Our target is a BLUF domain-containing protein from Methyloversatilis thermotolerans.

Target sequence: MIPYQLIYTSTLAPHISPSCVVDIMLASRQKNPERGLTGLLLFDGRHFCQYLEGTRTNVVVMCGLIETDPRHSNFTVLHEGPLLGERLFADWSMAYAPTDGSVFSSFAGLTGPAAVDHLKSLQAALEIEA

Starting minibinder: VSSRSRFVLNFGGRAKGGRRITAERLERQLEEQRDALRERFEFTPELFEKFKRIMVDQARENERQ

Every structure and mutational effect here comes from computer prediction, not from measurement.

## Design 1: R40F

We begin with binder R40, which hydrogen-bonds to the backbone of target T99. The predicted effect of R40F on binding is strongly unfavorable. Phenylalanine lies against target D44, G45 and T99, but its ring cannot supply that hydrogen bond, probably a poor trade on this polar patch. We keep the starting design as the parent sequence.

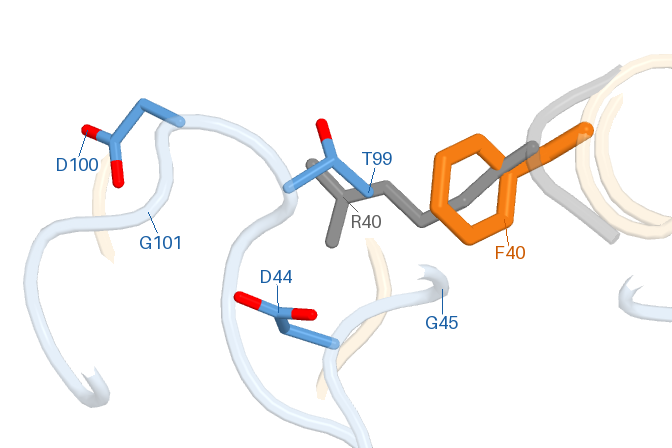
R40F near target D44, G45 and T99, with the old side chain gray, the new one orange and target residues blue. Only one of the repeated predictions is pictured each time, with dashes for its possible hydrogen bonds; a bond that most other predictions lack is treated as absent in the text.

## Design 2: L9Y+G12F+R25H+F41V

In the parent sequence, L9 touches target Y96, G12 has no steady partner, and R25 forms a salt bridge with target E129. Binder F41 bonds to the backbone of target S19 and rests against F43, D44, G45, Y96 and P98.

This combination is predicted to leave us a much poorer binder. It has no reliable docked position, so we can neither read new contacts nor blame one mutation.

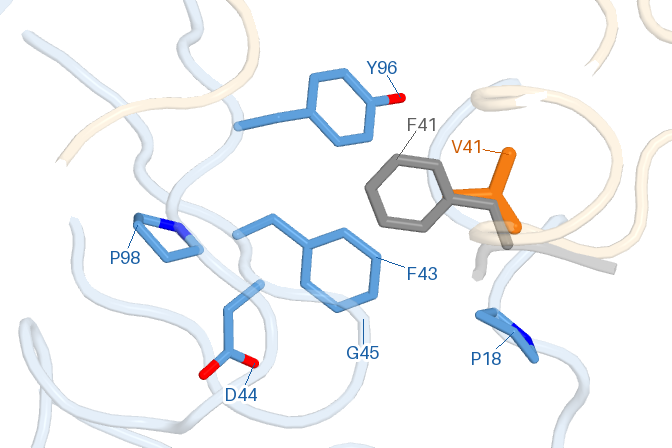
F41V with target F43, D44, Y96 and P98.

## Design 3: N10V+F11L+A15W+Q29R

Binder N10 hydrogen-bonds to target E127, and F11 contacts target W92 and M94 through Y96. Binder A15 only grazes target L88, F89 and Q123, as Q29 does E129.

Here is the computed call: binding is up. The binder shifts, with V10 meeting target L40, L42 and A95, and L11 meeting M25, L41 and M94. Their backbones bond to target A95 and L41, respectively. Binder W15 covers a patch including target F89 and L119, while R29 reaches Y96. Strand pairing reinforced by hydrophobic packing plausibly explains the gain, though no single mutation can claim it. This becomes the parent sequence.

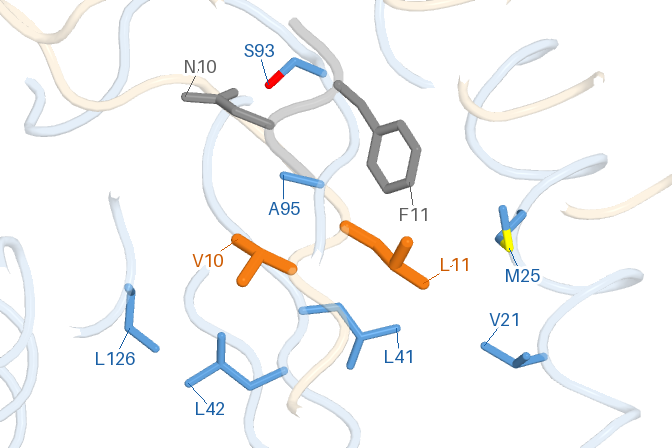
F11L and N10V, the old binder overlaid on the new pose, with target M25, L41, L42 and A95.

## Design 4: I21V+R29D+I54L+E61D

Binder I21 makes a backbone bond to target E129, and binder R29 contacts Y96 and I128. In the binder's second helix, I54 touches target M25, L26 and M94, while E61 pairs with target R29.

Together, these mutations scarcely alter predicted binding. V21 loses steady contact and L54 leaves M94, but D29 keeps a backbone bond to Y96 and D61 keeps the salt bridge. The lost contacts may be dispensable. The parent sequence stays.

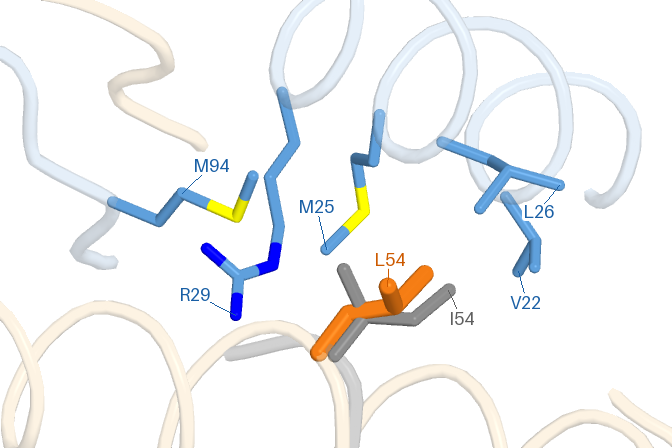
I54L with target M25, L26 and M94.

## Design 5: L11V+R40K+F43H+Q58F

Binder L11 sits against target M25, L41 and M94, and R40 now forms a salt bridge with target D44. Binder F43 covers target S19, V21 and V22, while Q58 hydrogen-bonds to target R29.

The modelled effect on binding is very unfavorable. V11 keeps its partners, but K40 loses the salt bridge, H43 disengages, and F58 gives up the hydrogen bond. The backbone bond from binder F41 to target S19 also disappears. Loosening around the target's helix may matter, but the causes are tangled.

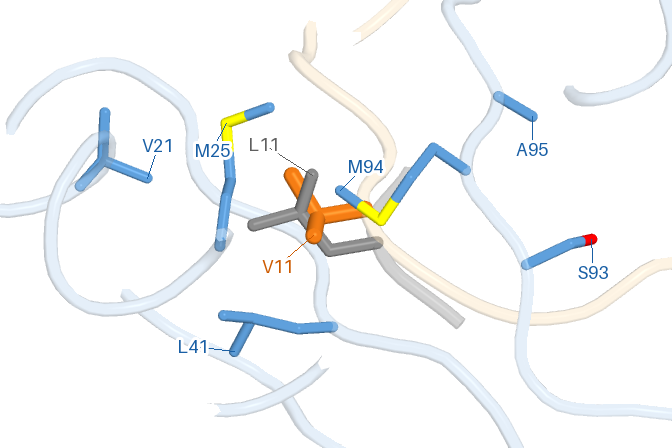
L11V with target M25, L41 and M94.

## Design 6: G13A

Binder G13, in the second strand, makes backbone bonds to target G39 and D91. Against the parent sequence, G13A is predicted to bind about equally well. Alanine keeps the G39 bond and touches target T38, F89 and D91, so a methyl group seems to fit without helping. We retain glycine.

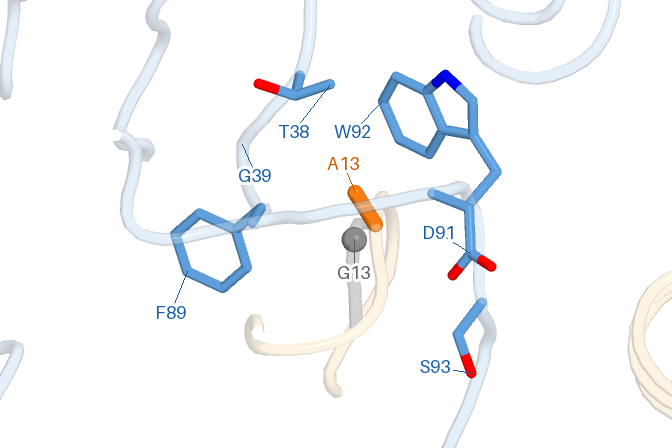
G13A with target T38, G39, F89 and D91.

## Design 7: R25K

Binder R25, in the first helix, now just brushes target E129 and A130. The call for R25K is that predicted binding is flat. Lysine rests on A130 and preserves the charge, probably too modest a change to matter at this edge. Arginine stays.

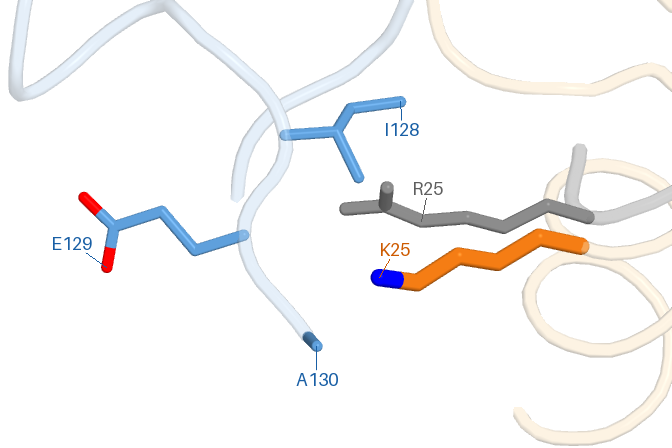
R25K with target E129 and A130.

## Design 8: W15A

Binder W15 spreads over target L40, F89, L119, K120, Q123 and E127. In this binder, W15A makes little difference to expected binding. Alanine hardly reaches the surface, though new contacts appear elsewhere, including binder V8 with target L126. So the tryptophan, for all its contacts, seems unnecessary for the gain in design 3. It nevertheless remains in the parent sequence.

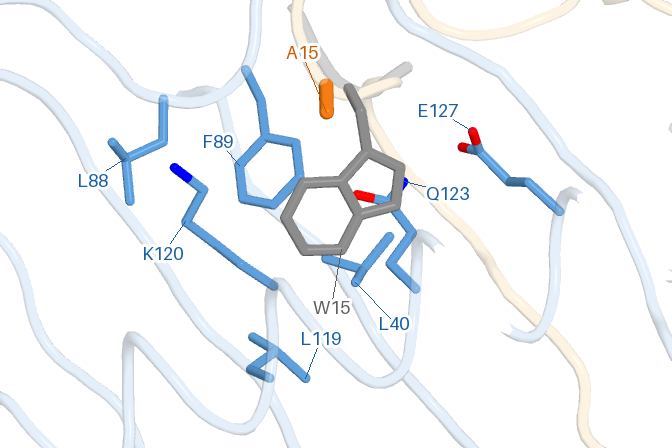
W15A with target L40, F89, L119 and Q123.

## Design 9: R40Q

Binder R40 holds target D44 through both a salt bridge and a hydrogen bond to its backbone. For R40Q, the predicted effect on binding is favorable. Glutamine gives up the salt bridge but keeps the hydrogen bond, and binder S5 now bonds to D44 too. Perhaps the shorter side chain makes room for serine while still donating a bond, which phenylalanine could not. We carry Q40 forward in the parent sequence.

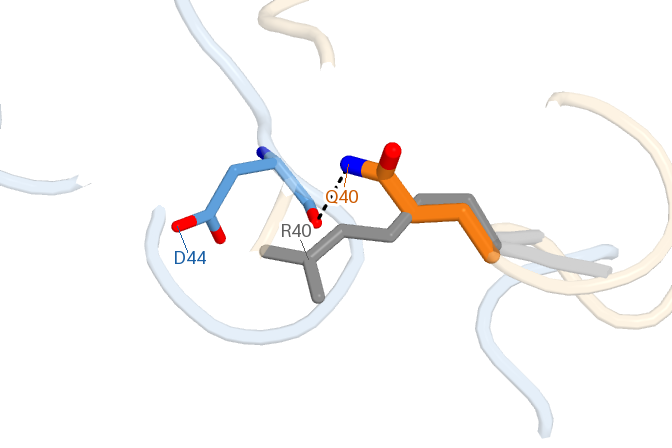
R40Q with target D44.

## Design 10: G12R+G13Y+R14N+E42F

Binder G12, G13 and R14 make backbone bonds to target S93, G39, and A90 and D91, respectively, with R14 also forming a salt bridge to D91. Binder E42 hydrogen-bonds to target S17 and touches P18.

These mutations are predicted to give a poorer binder. The backbone bonds survive and Y13 adds broad contact, including target L37 and W92, but the D91 salt bridge and S17 bond vanish. Those losses, or crowding where the glycines were, could be responsible.

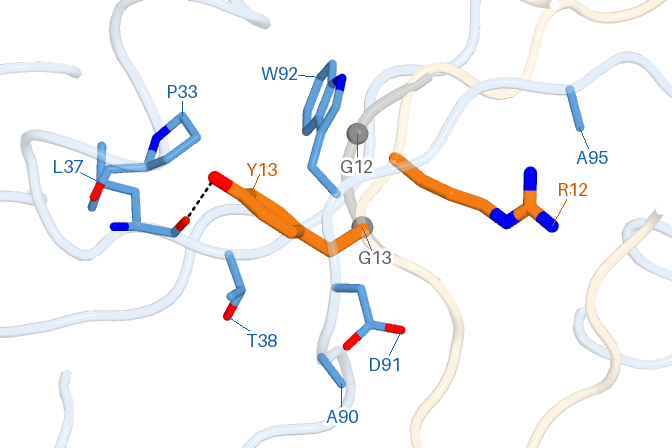
G13Y and G12R with target L37, T38, D91 and W92.

## Design 11: L11E

Binder L11 nestles among target M25, L41 and M94. The computed call for L11E is that binding is down. Glutamate keeps the backbone bond to L41 and finds hydrogen bonds to target S28 and W92, but leaves M25. These bonds probably cannot repay the cost of putting a charge in a greasy site.

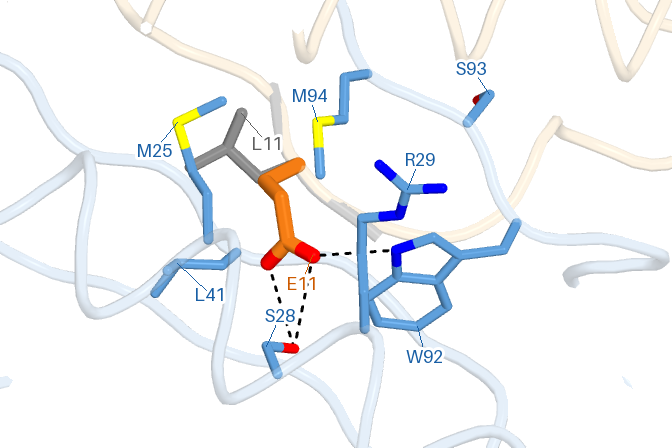
L11E with target M25, S28, W92 and M94.

## Design 12: F7L+G18S+F43Y+L47Y

Binder F7 contacts target Y96 and A130, while G18 skims Q123 and E127. Binder F43 lies on target S19, V21 and V22, and L47 also meets V22.

In this binder, the set reduces predicted binding. L7 loses A130, S18 stays peripheral, and both tyrosines keep the old partners. Binder S5 lets go of target D44, which may contribute, but the local contacts offer no clear culprit.

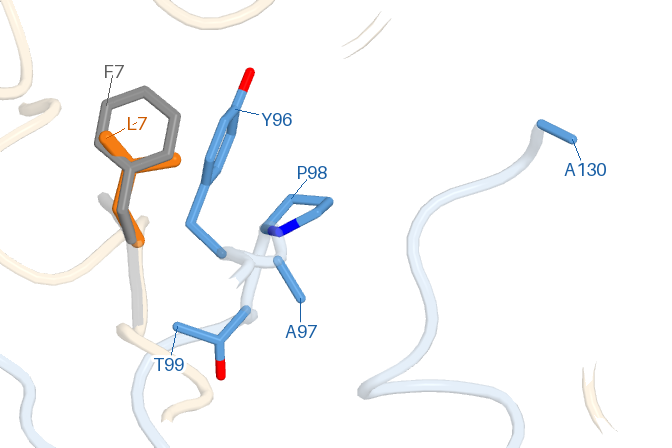
F7L with target Y96 and A130.

## Design 13: V10L

Binder V10 packs against target L40, L42 and L126 and pairs with the backbone of A95. The predicted effect of V10L on binding is essentially null. Leucine keeps all this and adds packing with target A95 and Y96, suggesting that valine already fills the site adequately. Valine stays.

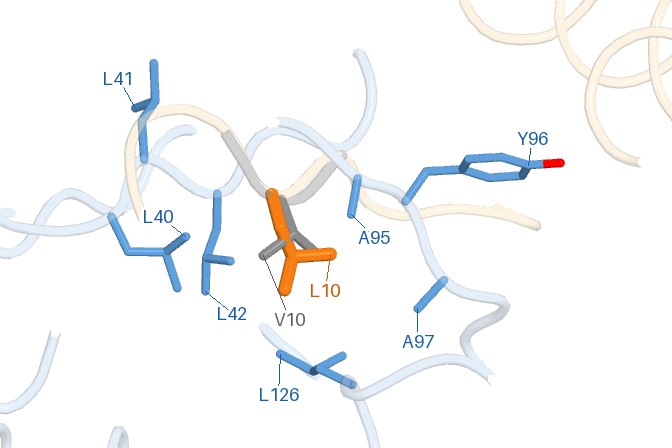
V10L with target L40, L42, A95 and L126.

## Design 14: V10W

We return to binder V10 and its partners, target L40, L42, A95 and L126. V10W is predicted to leave a weaker binder than the parent sequence. Tryptophan reaches the same residues, so the contacts alone do not explain the drop. A site that accepts valine or leucine may simply be strained by the large ring.

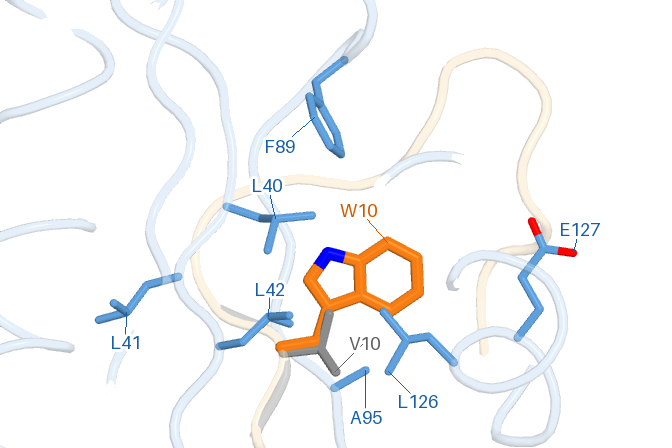
V10W with target L40, L42, A95 and L126.

## Design 15: F41K

Binder F41 lies against target F43, D44 and G45, with a backbone bond to S19. Our call for F41K is that modelled binding is sharply down. Lysine makes no steady contact, and binder S5 loses target D44. The aromatic ring likely anchors this end of the helix in a way that a flexible, charged chain cannot.

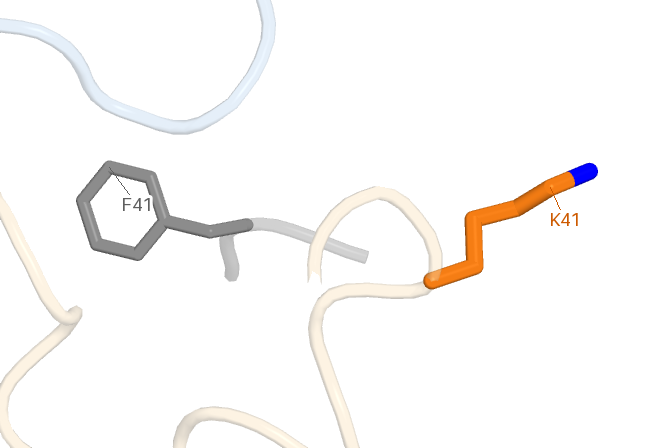
F41K, the old binder overlaid on the new pose, with no target residue near enough to draw.

## Design 16: L26V

Binder L26 reaches from the first helix to target Y96. In this binder, L26V reduces predicted binding. Valine has no lasting target contact, probably because it is too short, and its branched side chain also suits a helix less well.

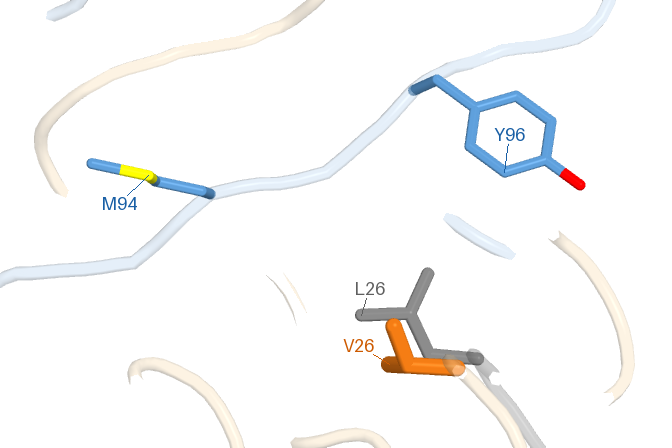
L26V with target M94 and Y96.

## Design 17: L9Y

Binder L9 touches target V21 and pairs with the backbone of target F43. The computed effect of L9Y on binding is unfavorable. Tyrosine keeps both and adds target M25, but binder F7 loses Y96 and binder V8 loses its packing on A97. The larger ring may nudge its strand neighbors out of place.

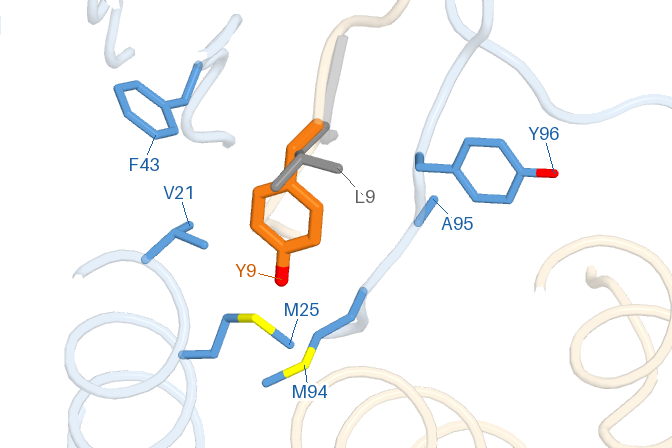
L9Y with target V21, M25 and F43.

## What this target wants

The best overall is design 9, which carries N10V+F11L+A15W+Q29R+R40Q and is predicted, with a confidently modelled interface, to bind far better than the start.

Final sequence: VSSRSRFVLVLGGRWKGGRRITAERLERRLEEQRDALREQFEFTPELFEKFKRIMVDQARENERQ

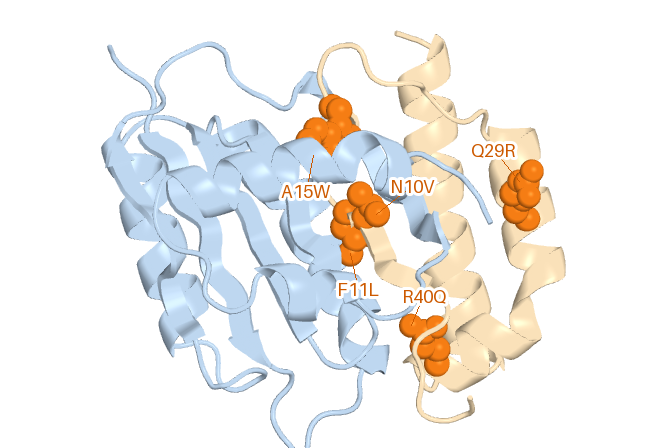
The final complex, target pale blue and binder pale orange, with side chains that differ from the start as orange spheres.

The predictions favor a binder whose residues 8 through 14 pair backbones with the target's strands, along G39 to F43 and A90 to A97. That stretch prefers moderate hydrophobic side chains: leucine at 9 against target V21, valine or leucine at 10 against L40, L42 and L126, and leucine at 11 against M25, L41 and M94. Glycine or alanine suits binder position 13.

In the binder's first helix, they favor leucine at 26 to reach target Y96, glutamine at 40 to bond with the D44 backbone, and phenylalanine at 41 against target F43 to G45. The second helix covers target V22, M25 and L26, though its residues are never tested singly. Binder position 15 tolerates alanine, and 25 tolerates lysine.

They argue against large rings at binder positions 9, 10 and 40, glutamate at 11, valine at 26 and lysine at 41. On this target, extra contacts alone are no promise of better predicted binding.